# Fitting a helical minibinder to a polyketide cyclase

How do you cover a greasy patch of protein when charged side chains sit right beside it? That was the problem posed by this site on a polyketide cyclase from Undibacterium, where leucines and isoleucines lay among arginines, glutamates and a glycine-containing loop. Burying hydrocarbon generally pays, while taking water away from a polar group costs energy unless a new partner is supplied.

Here is the target sequence: MATHIYNAIEIQRPVRQVFDYACSPTHWPDWHPPSLKLYMDHAGIATSGTRFEEDVRAGGRTGHLVWTVTECQDLQRWTGQATVDNGARLTVSYQFSAAPAGTLFERHLHYDLPNPLLNILNFLILRRRIAEESALSLRQLQAVLEAG

And here is the starting design, an 82-residue minibinder: HFESLSPREQRAVLREERDREMEREMMPIAYAFLDRNGVGAALGPAAAAREARMGPGERRRTILRVARQIVDGLMIVYAALQ

Predicted starting complex, target first:
Amino acid sequence: MATHIYNAIEIQRPVRQVFDYACSPTHWPDWHPPSLKLYMDHAGIATSGTRFEEDVRAGGRTGHLVWTVTECQDLQRWTGQATVDNGARLTVSYQFSAAPAGTLFERHLHYDLPNPLLNILNFLILRRRIAEESALSLRQLQAVLEAG
Amino acid sequence: HFESLSPREQRAVLREERDREMEREMMPIAYAFLDRNGVGAALGPAAAAREARMGPGERRRTILRVARQIVDGLMIVYAALQ
């Protein structure tokens, strides 16, 4: 069953700056607390067709993700799909638009959990925690960009 | 002492505590589900076939192990989805 989580934040910086930072995965550890390390051929914006890898950690566990960028429309939107080493799949989409004092940054997270127990745990516990942590990550993104 | 940590370190400690609390909440639910429905409901028919041949003690240990594996996997998904 598919789950969709949406978060948005206004960032008082130009769209160029927000897009370049958010869509450069080597910066993800700066604003996504579980993100430990990125494995990319080169730093910078991950454009359509880019494949990269990521190590993550939560609760003392380390996981590994393989990412593919499926859409990158400069200054407008970015979409990545990942497979976690335990077989879970997810899609992250960013949207960028002008706001009166900067940029509206929107994040869509889609994930699918394959069995009934996982869906029960997601319904009762996981979905809410992911939504809370996603909102915190966007506040960290805002803080990092607005400090610079 | 918690109070002697930097604000960044304090946030990391609190986050780790929240993660452990979430894990503790998930474990009894996972165990109860597998105990009621069998491991095949989560892992498929091959696991169900193996489970059918177990005595009660082995079955309980298997359910606990499977529940732990599932929760561990979800913690990784949780990390990935933030």

Every structure and binding outcome here was predicted by computer, not measured. A script chose the substitutions, and each mutant was made from, and compared with, the best sequence so far, which I'll call the working design. Substitutions always refer to the binder.

## 1. Met26Asp + Ile29Leu + Ile76Trp + Gln82Leu

The predicted effect of Met26Asp + Ile29Leu + Ile76Trp + Gln82Leu on binding was strongly negative. In binder helix 1, Met26 and Ile29 had covered the target's hydrophobic surface around Leu121. Binder Ile76 had touched target Thr62, and the terminal Gln82 had made a backbone hydrogen bond with target His32. The mutant could not be placed reliably, so its contacts were unknown. A carboxylate facing hydrocarbon was one plausible culprit.

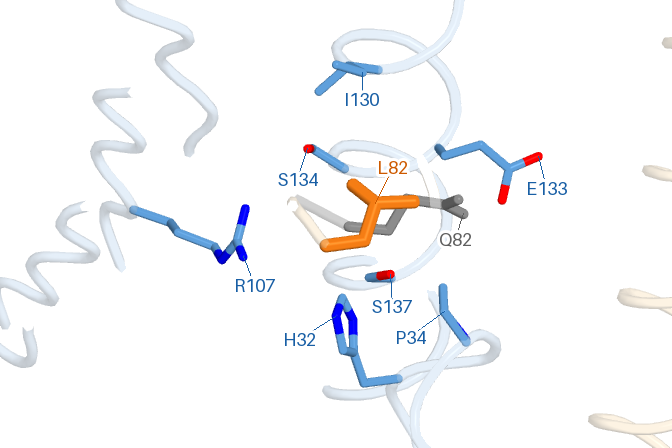
Gln82Leu, with the old side chain in gray, the new one in orange, and target residues including His32, Pro34 and Glu133 in blue. These views use one predicted model apiece and draw its polar contacts as dashes; the description keeps to bonds found in a majority of the models.

## 2. Arg68Glu

The binder with Arg68Glu was predicted to be comparable to the working design, and was not kept. Arg68, in helix 4, had sat near another positive charge, target Arg61. Glutamate removed that pairing but found no lasting partner, while binder Glu16 gained hydrogen bonds to the backbone of target Gly59 and Gly60. The repulsion had apparently cost little.

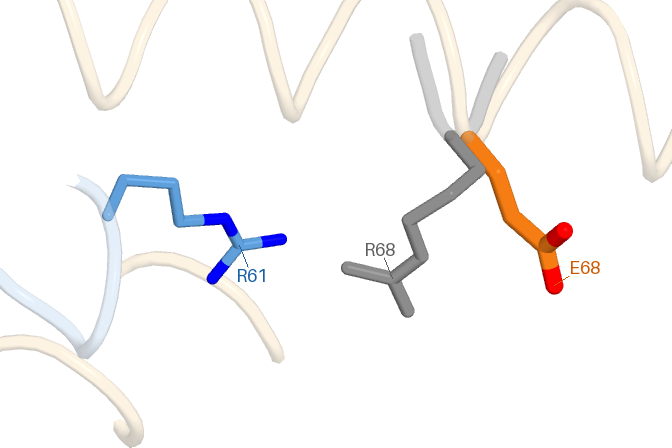
Arg68Glu beside target Arg61.

## 3. Leu34Tyr + Arg68Trp + Ile70Phe + Ala79Val

The sequence containing Leu34Tyr + Arg68Trp + Ile70Phe + Ala79Val bound the target more loosely in the prediction. Tyr34 stayed on target Leu117, and Trp68 only grazed target Arg61. Phe70 added target Asn115 and Leu121 to its neighbors, and Val79 added target Pro34. Meanwhile, binder Arg15 lost its salt bridge to target Glu133. The extra bulk may have shifted the binder, though no single substitution could be blamed.

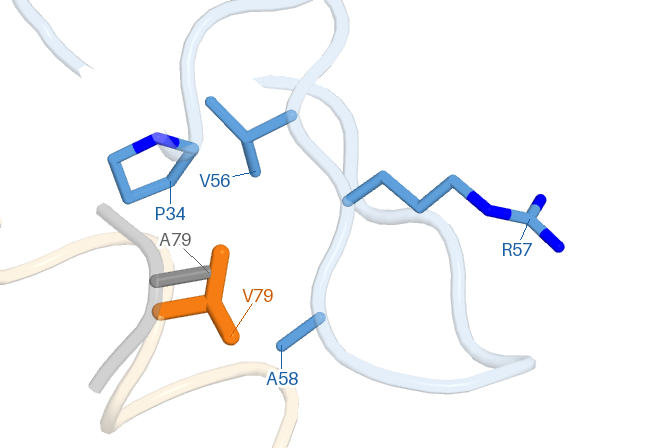
Ala79Val with target Pro34, Val56, Arg57 and Ala58.

## 4. Ile29Trp

Ile29Trp was expected to weaken the complex with the target. From helix 1, isoleucine had reached both Leu121 and Leu124 of the target. Tryptophan kept only Leu124, and the neighboring binder Ala30 lost touch with target Leu117. A broad, rigid ring probably fitted between those leucines less well than a compact, branched chain.

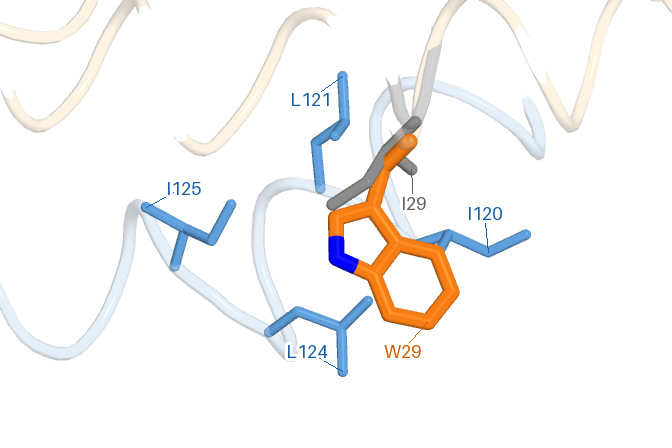
Ile29Trp with target Ile120, Leu121, Leu124 and Ile125.

## 5. Arg15Ser

Assessed for binding to the target, the Arg15Ser mutant was computed to hold about as strongly as the working design, which stayed in place. Arg15, in helix 1, had rested against target Pro33 and formed a salt bridge with target Glu133. Serine merely brushed Pro33. That bridge seemed dispensable, perhaps because binder Arg18 also paired with the same glutamate.

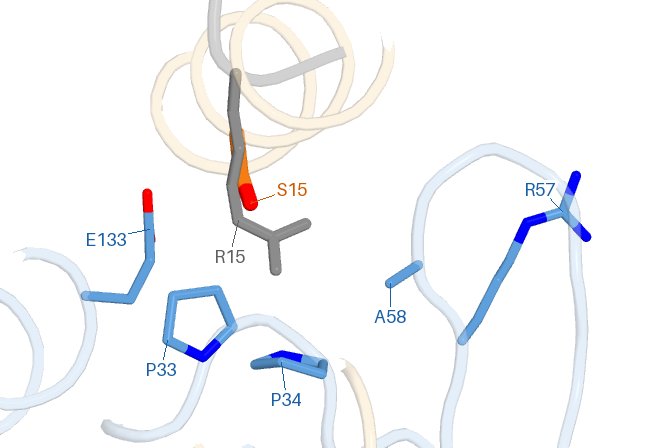
Arg15Ser with target residues including Pro33 and Glu133.

## 6. Met22Glu

In the modelled complex, the Met22Glu mutant bound less favorably than the working design. This helix 1 methionine had lain across target Ile125 and Arg129. Glutamate made a salt bridge with the arginine but gave up the isoleucine, and binder Arg18 lost its backbone hydrogen bond with target Arg129. The new charge pair presumably could not repay the lost hydrophobic cover.

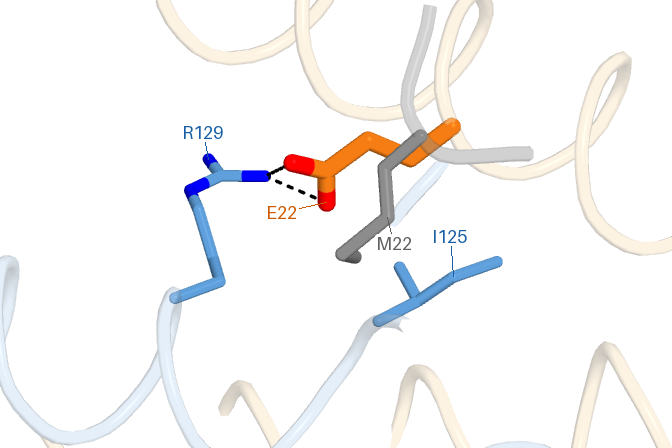
Met22Glu beside target Ile125 and Arg129.

## 7. Ala42Val

The computed effect of Ala42Val on binding was positive, and this mutant became the working design. Ala42, in helix 2, had made a backbone hydrogen bond with target Asn115. Valine instead leaned on target Leu117, while binder Met26 extended its reach to target Leu126. The likely benefit was fuller burial of the target's leucines for a modest increase in size.

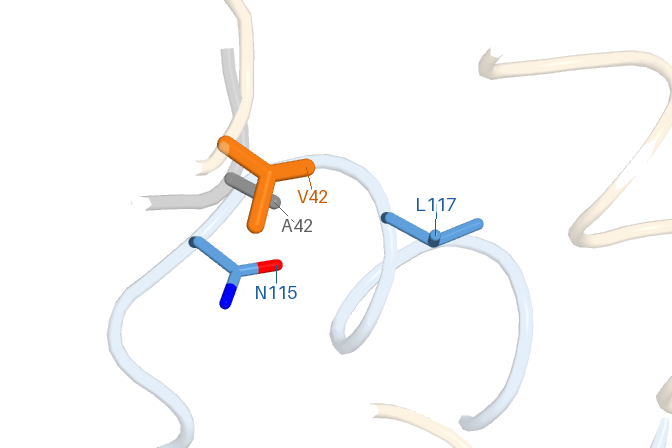
Ala42Val beside target Asn115 and Leu117.

## 8. Tyr78Phe

The binder with Tyr78Phe was a stronger predicted hit than the working design, so Phe78 was carried forward with Val42. Without its hydroxyl, this helix 4 ring kept target Leu126, Arg129 and Glu133 as neighbors and exchanged Ala58 for Ile130. Nearby, binder Met75 moved from target Arg61 to Ala58. In this sequence, the less polar ring may have let the helix settle more comfortably.

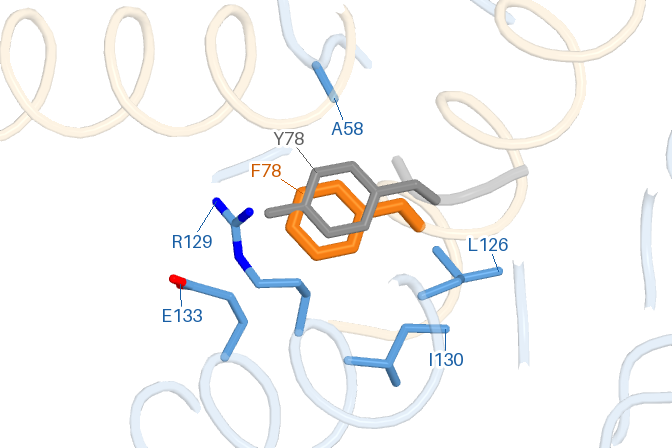
Tyr78Phe with target Ala58, Leu126, Arg129, Ile130 and Glu133.

## 9. Leu34Tyr + Asp72Lys + Ile76Leu + Leu81Phe

The sequence containing Leu34Tyr + Asp72Lys + Ile76Leu + Leu81Phe was predicted to bind far more loosely. Lys72 replaced a salt bridge to target Arg61 with a like charge, although it hydrogen-bonded to the backbone of target Gly59. Leu76 lost target Val84, Tyr34 stayed on target Leu117, and Phe81 put a larger group among target Leu90, Leu109, Tyr111 and Ile130. Charge reversal and crowding were both reasonable suspects, but neither was tested alone.

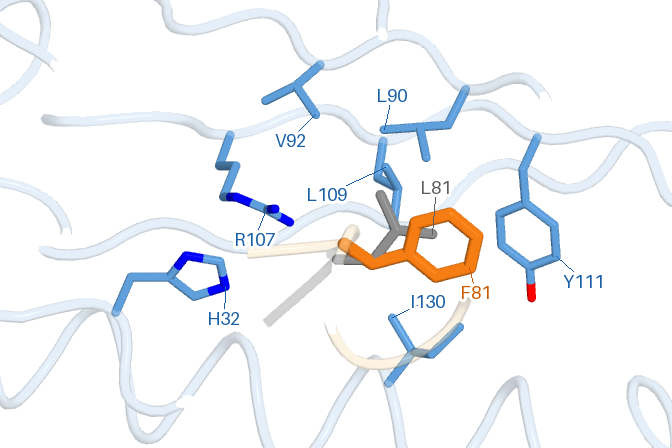
Leu81Phe with target residues including Leu90, Leu109, Tyr111 and Ile130.

## 10. Arg53Gly

Arg53Gly was expected to leave the complex essentially unchanged, and it was not retained. Position 53 lay in binder helix 3, where neither arginine nor glycine made persistent contact with the target. Glycine often destabilizes a helix, but any such cost went unseen in this comparison.

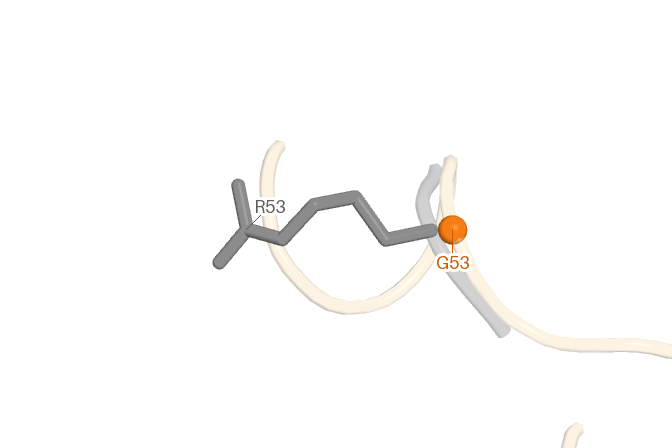
Arg53Gly, with no target residue near enough to be drawn.

## 11. Met75Ser

When binding was computed for Met75Ser, the mutant held about as strongly as the working design and did not replace it. The helix 4 methionine had rested on target Ala58, whereas serine only skimmed Ala58 and Arg61. Binder Ala79 picked up the contact with target Ala58, which may explain why the long side chain was hardly missed.

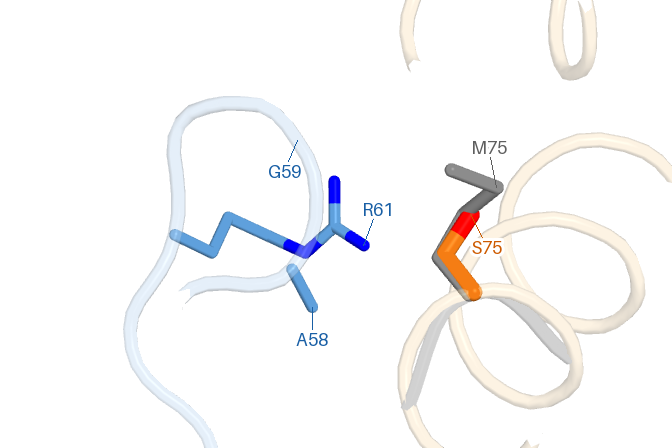
Met75Ser with target Ala58, Gly59 and Arg61.

## 12. Ala79Phe

In models of the complex, the Ala79Phe mutant bound far less favorably than the working design. Alanine's methyl group, on helix 4, had fitted against target Pro34 and Val56. The ring also reached target Arg57 and Ala58, but binder Asp19 lost its hold on target Gly59, including a hydrogen bond. The space was probably too tight to take a ring without displacing its surroundings.

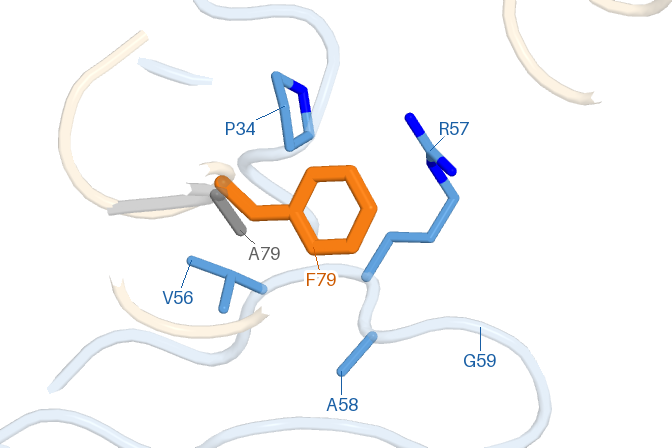
Ala79Phe with target Pro34, Val56, Arg57, Ala58 and Gly59.

## 13. Phe78Trp

The effect of Phe78Trp on predicted binding was strongly negative. Tryptophan touched the same target residues as phenylalanine, namely Leu126, Arg129, Ile130 and Glu133, so its own contacts did not explain the drop. Along the helix, however, binder Met75 lost target Ala58 and binder Ile76 lost target Val84, hinting that the larger ring had nudged helix 4 out of position.

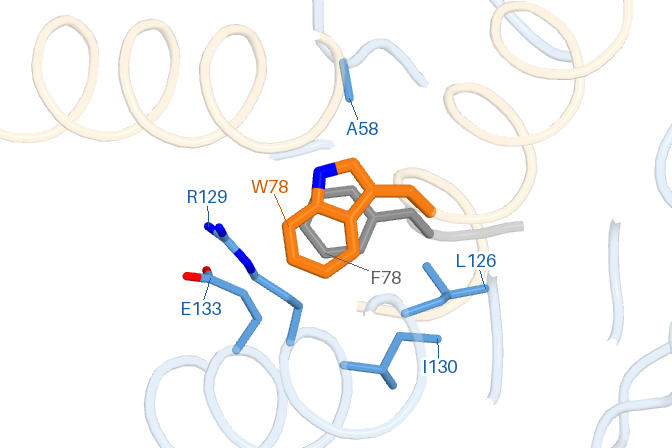
Phe78Trp with target Ala58, Leu126, Arg129, Ile130 and Glu133.

## 14. Glu23Gln + Ile70Gln + Val71Leu + Phe78Tyr

The binder with Glu23Gln + Ile70Gln + Val71Leu + Phe78Tyr was a stronger hit in the prediction and became the working design. Where Glu23 had simply touched target Gly59, glutamine hydrogen-bonded to its backbone. Gln70 gave up target Leu118, kept Leu117 and hydrogen-bonded to Asn115. Leu71 just reached target Leu121, while the restored Tyr78 hydrogen-bonded to target Arg129. Binder Glu16 also engaged the backbone of target Gly59 and Gly60.

Remember that phenylalanine had beaten tyrosine earlier. Either tyrosine suited these new surroundings, or the other substitutions outweighed its cost.

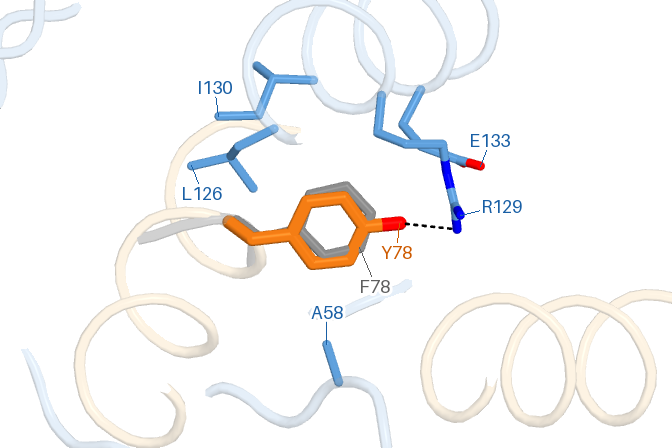
Phe78Tyr with target Ala58, Leu126, Arg129, Ile130 and Glu133.

## 15. Gly73Ser

The sequence containing Gly73Ser bound with roughly unchanged tightness in the model, so glycine stayed. Gly73, in helix 4, had already made a backbone hydrogen bond with target Asn86. Serine also hydrogen-bonded to that residue and nestled against it, apparently an even trade.

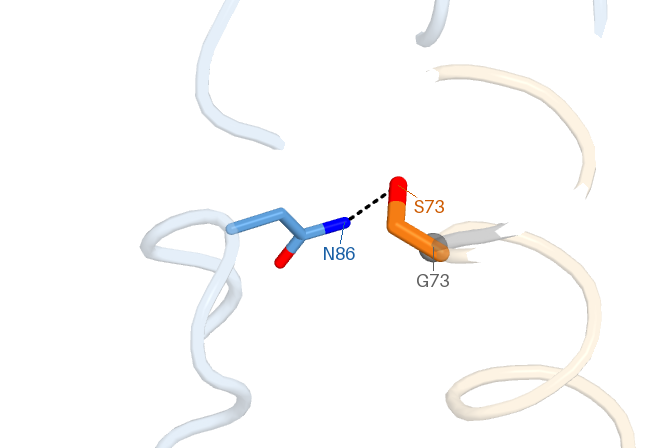
Gly73Ser beside target Asn86.

## 16. Ala30Met + Phe33Leu + Gln70Leu + Ala79Tyr

Ala30Met + Phe33Leu + Gln70Leu + Ala79Tyr was expected to weaken the complex greatly. Binder positions 30, 33 and 70 all let go of target Leu117: Met30 turned to target Leu121, Leu33 kept only target Ile120, and Leu70 also lost the hydrogen bond to target Asn115. Tyr79 put a ring against target Val56, Arg57 and Ala58, and binder Glu16 left the target's glycine loop. Crowding at position 79 would fit the Ala79Phe result, though the other losses may also have mattered.

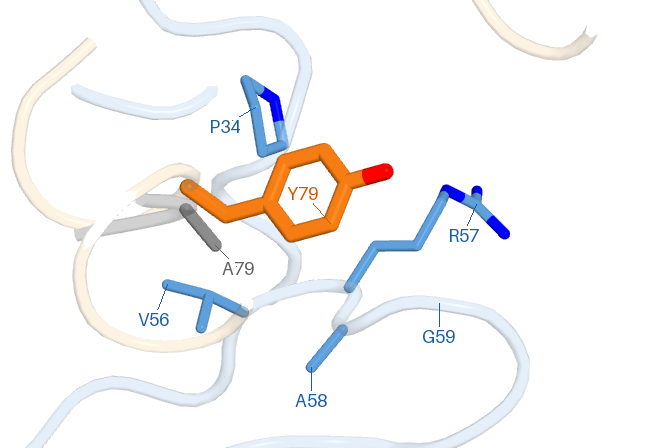
Ala79Tyr with target Pro34, Val56, Arg57, Ala58 and Gly59.

## What the predictions favored

The best design overall was mutant 14, predicted to bind far better than the start. With tyrosine back at position 78, it differed from the starting design by Glu23Gln + Ala42Val + Ile70Gln + Val71Leu.

Here is its sequence: HFESLSPREQRAVLREERDREMQREMMPIAYAFLDRNGVGAVLGPAAAAREARMGPGERRRTILRVARQQLDGLMIVYAALQ

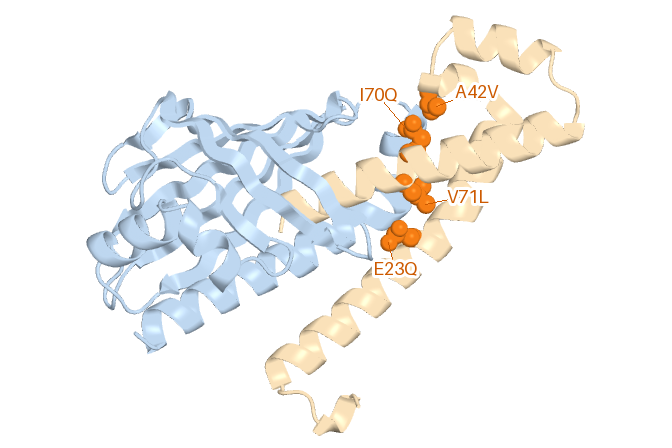
The whole final complex, with the target in pale blue, the binder in pale orange, and side chains that differ from the start as orange spheres.

So what did this target want? First, the predictions favored hydrophobic cover for its helical stretch from Pro116 to Leu126. In the confidently modelled final interface, that came from binder Met22, Met26, Ile29, Ala30, Phe33, Leu34, Val42 and Leu74. Single substitutions supported methionine over glutamate at 22, isoleucine over tryptophan at 29, and valine over alanine at 42.

Second, they favored closely matched sizes along binder helix 4: phenylalanine or tyrosine at 78, and a small alanine at 79. Binder Ile76 lay against target Val84 and its neighbors, and binder Leu81 against the target's hydrophobic strand residues, although neither was varied alone.

Third, the favored design met polar groups with polar partners. Binder Glu16 and Gln23 engaged the target's glycine loop, Gln70 met target Asn115, Asp72 paired with target Arg61, and Gln82 made backbone hydrogen bonds with target His32, Arg107 and Ser137. Their individual worth remained unresolved, while binder positions 15, 53, 68, 73 and 75 each tolerated the single substitution tried.

Above all, the predictions argued against tryptophan at 78, a bulky ring at 79, and giving up hydrophobic contact at 22 for a salt bridge.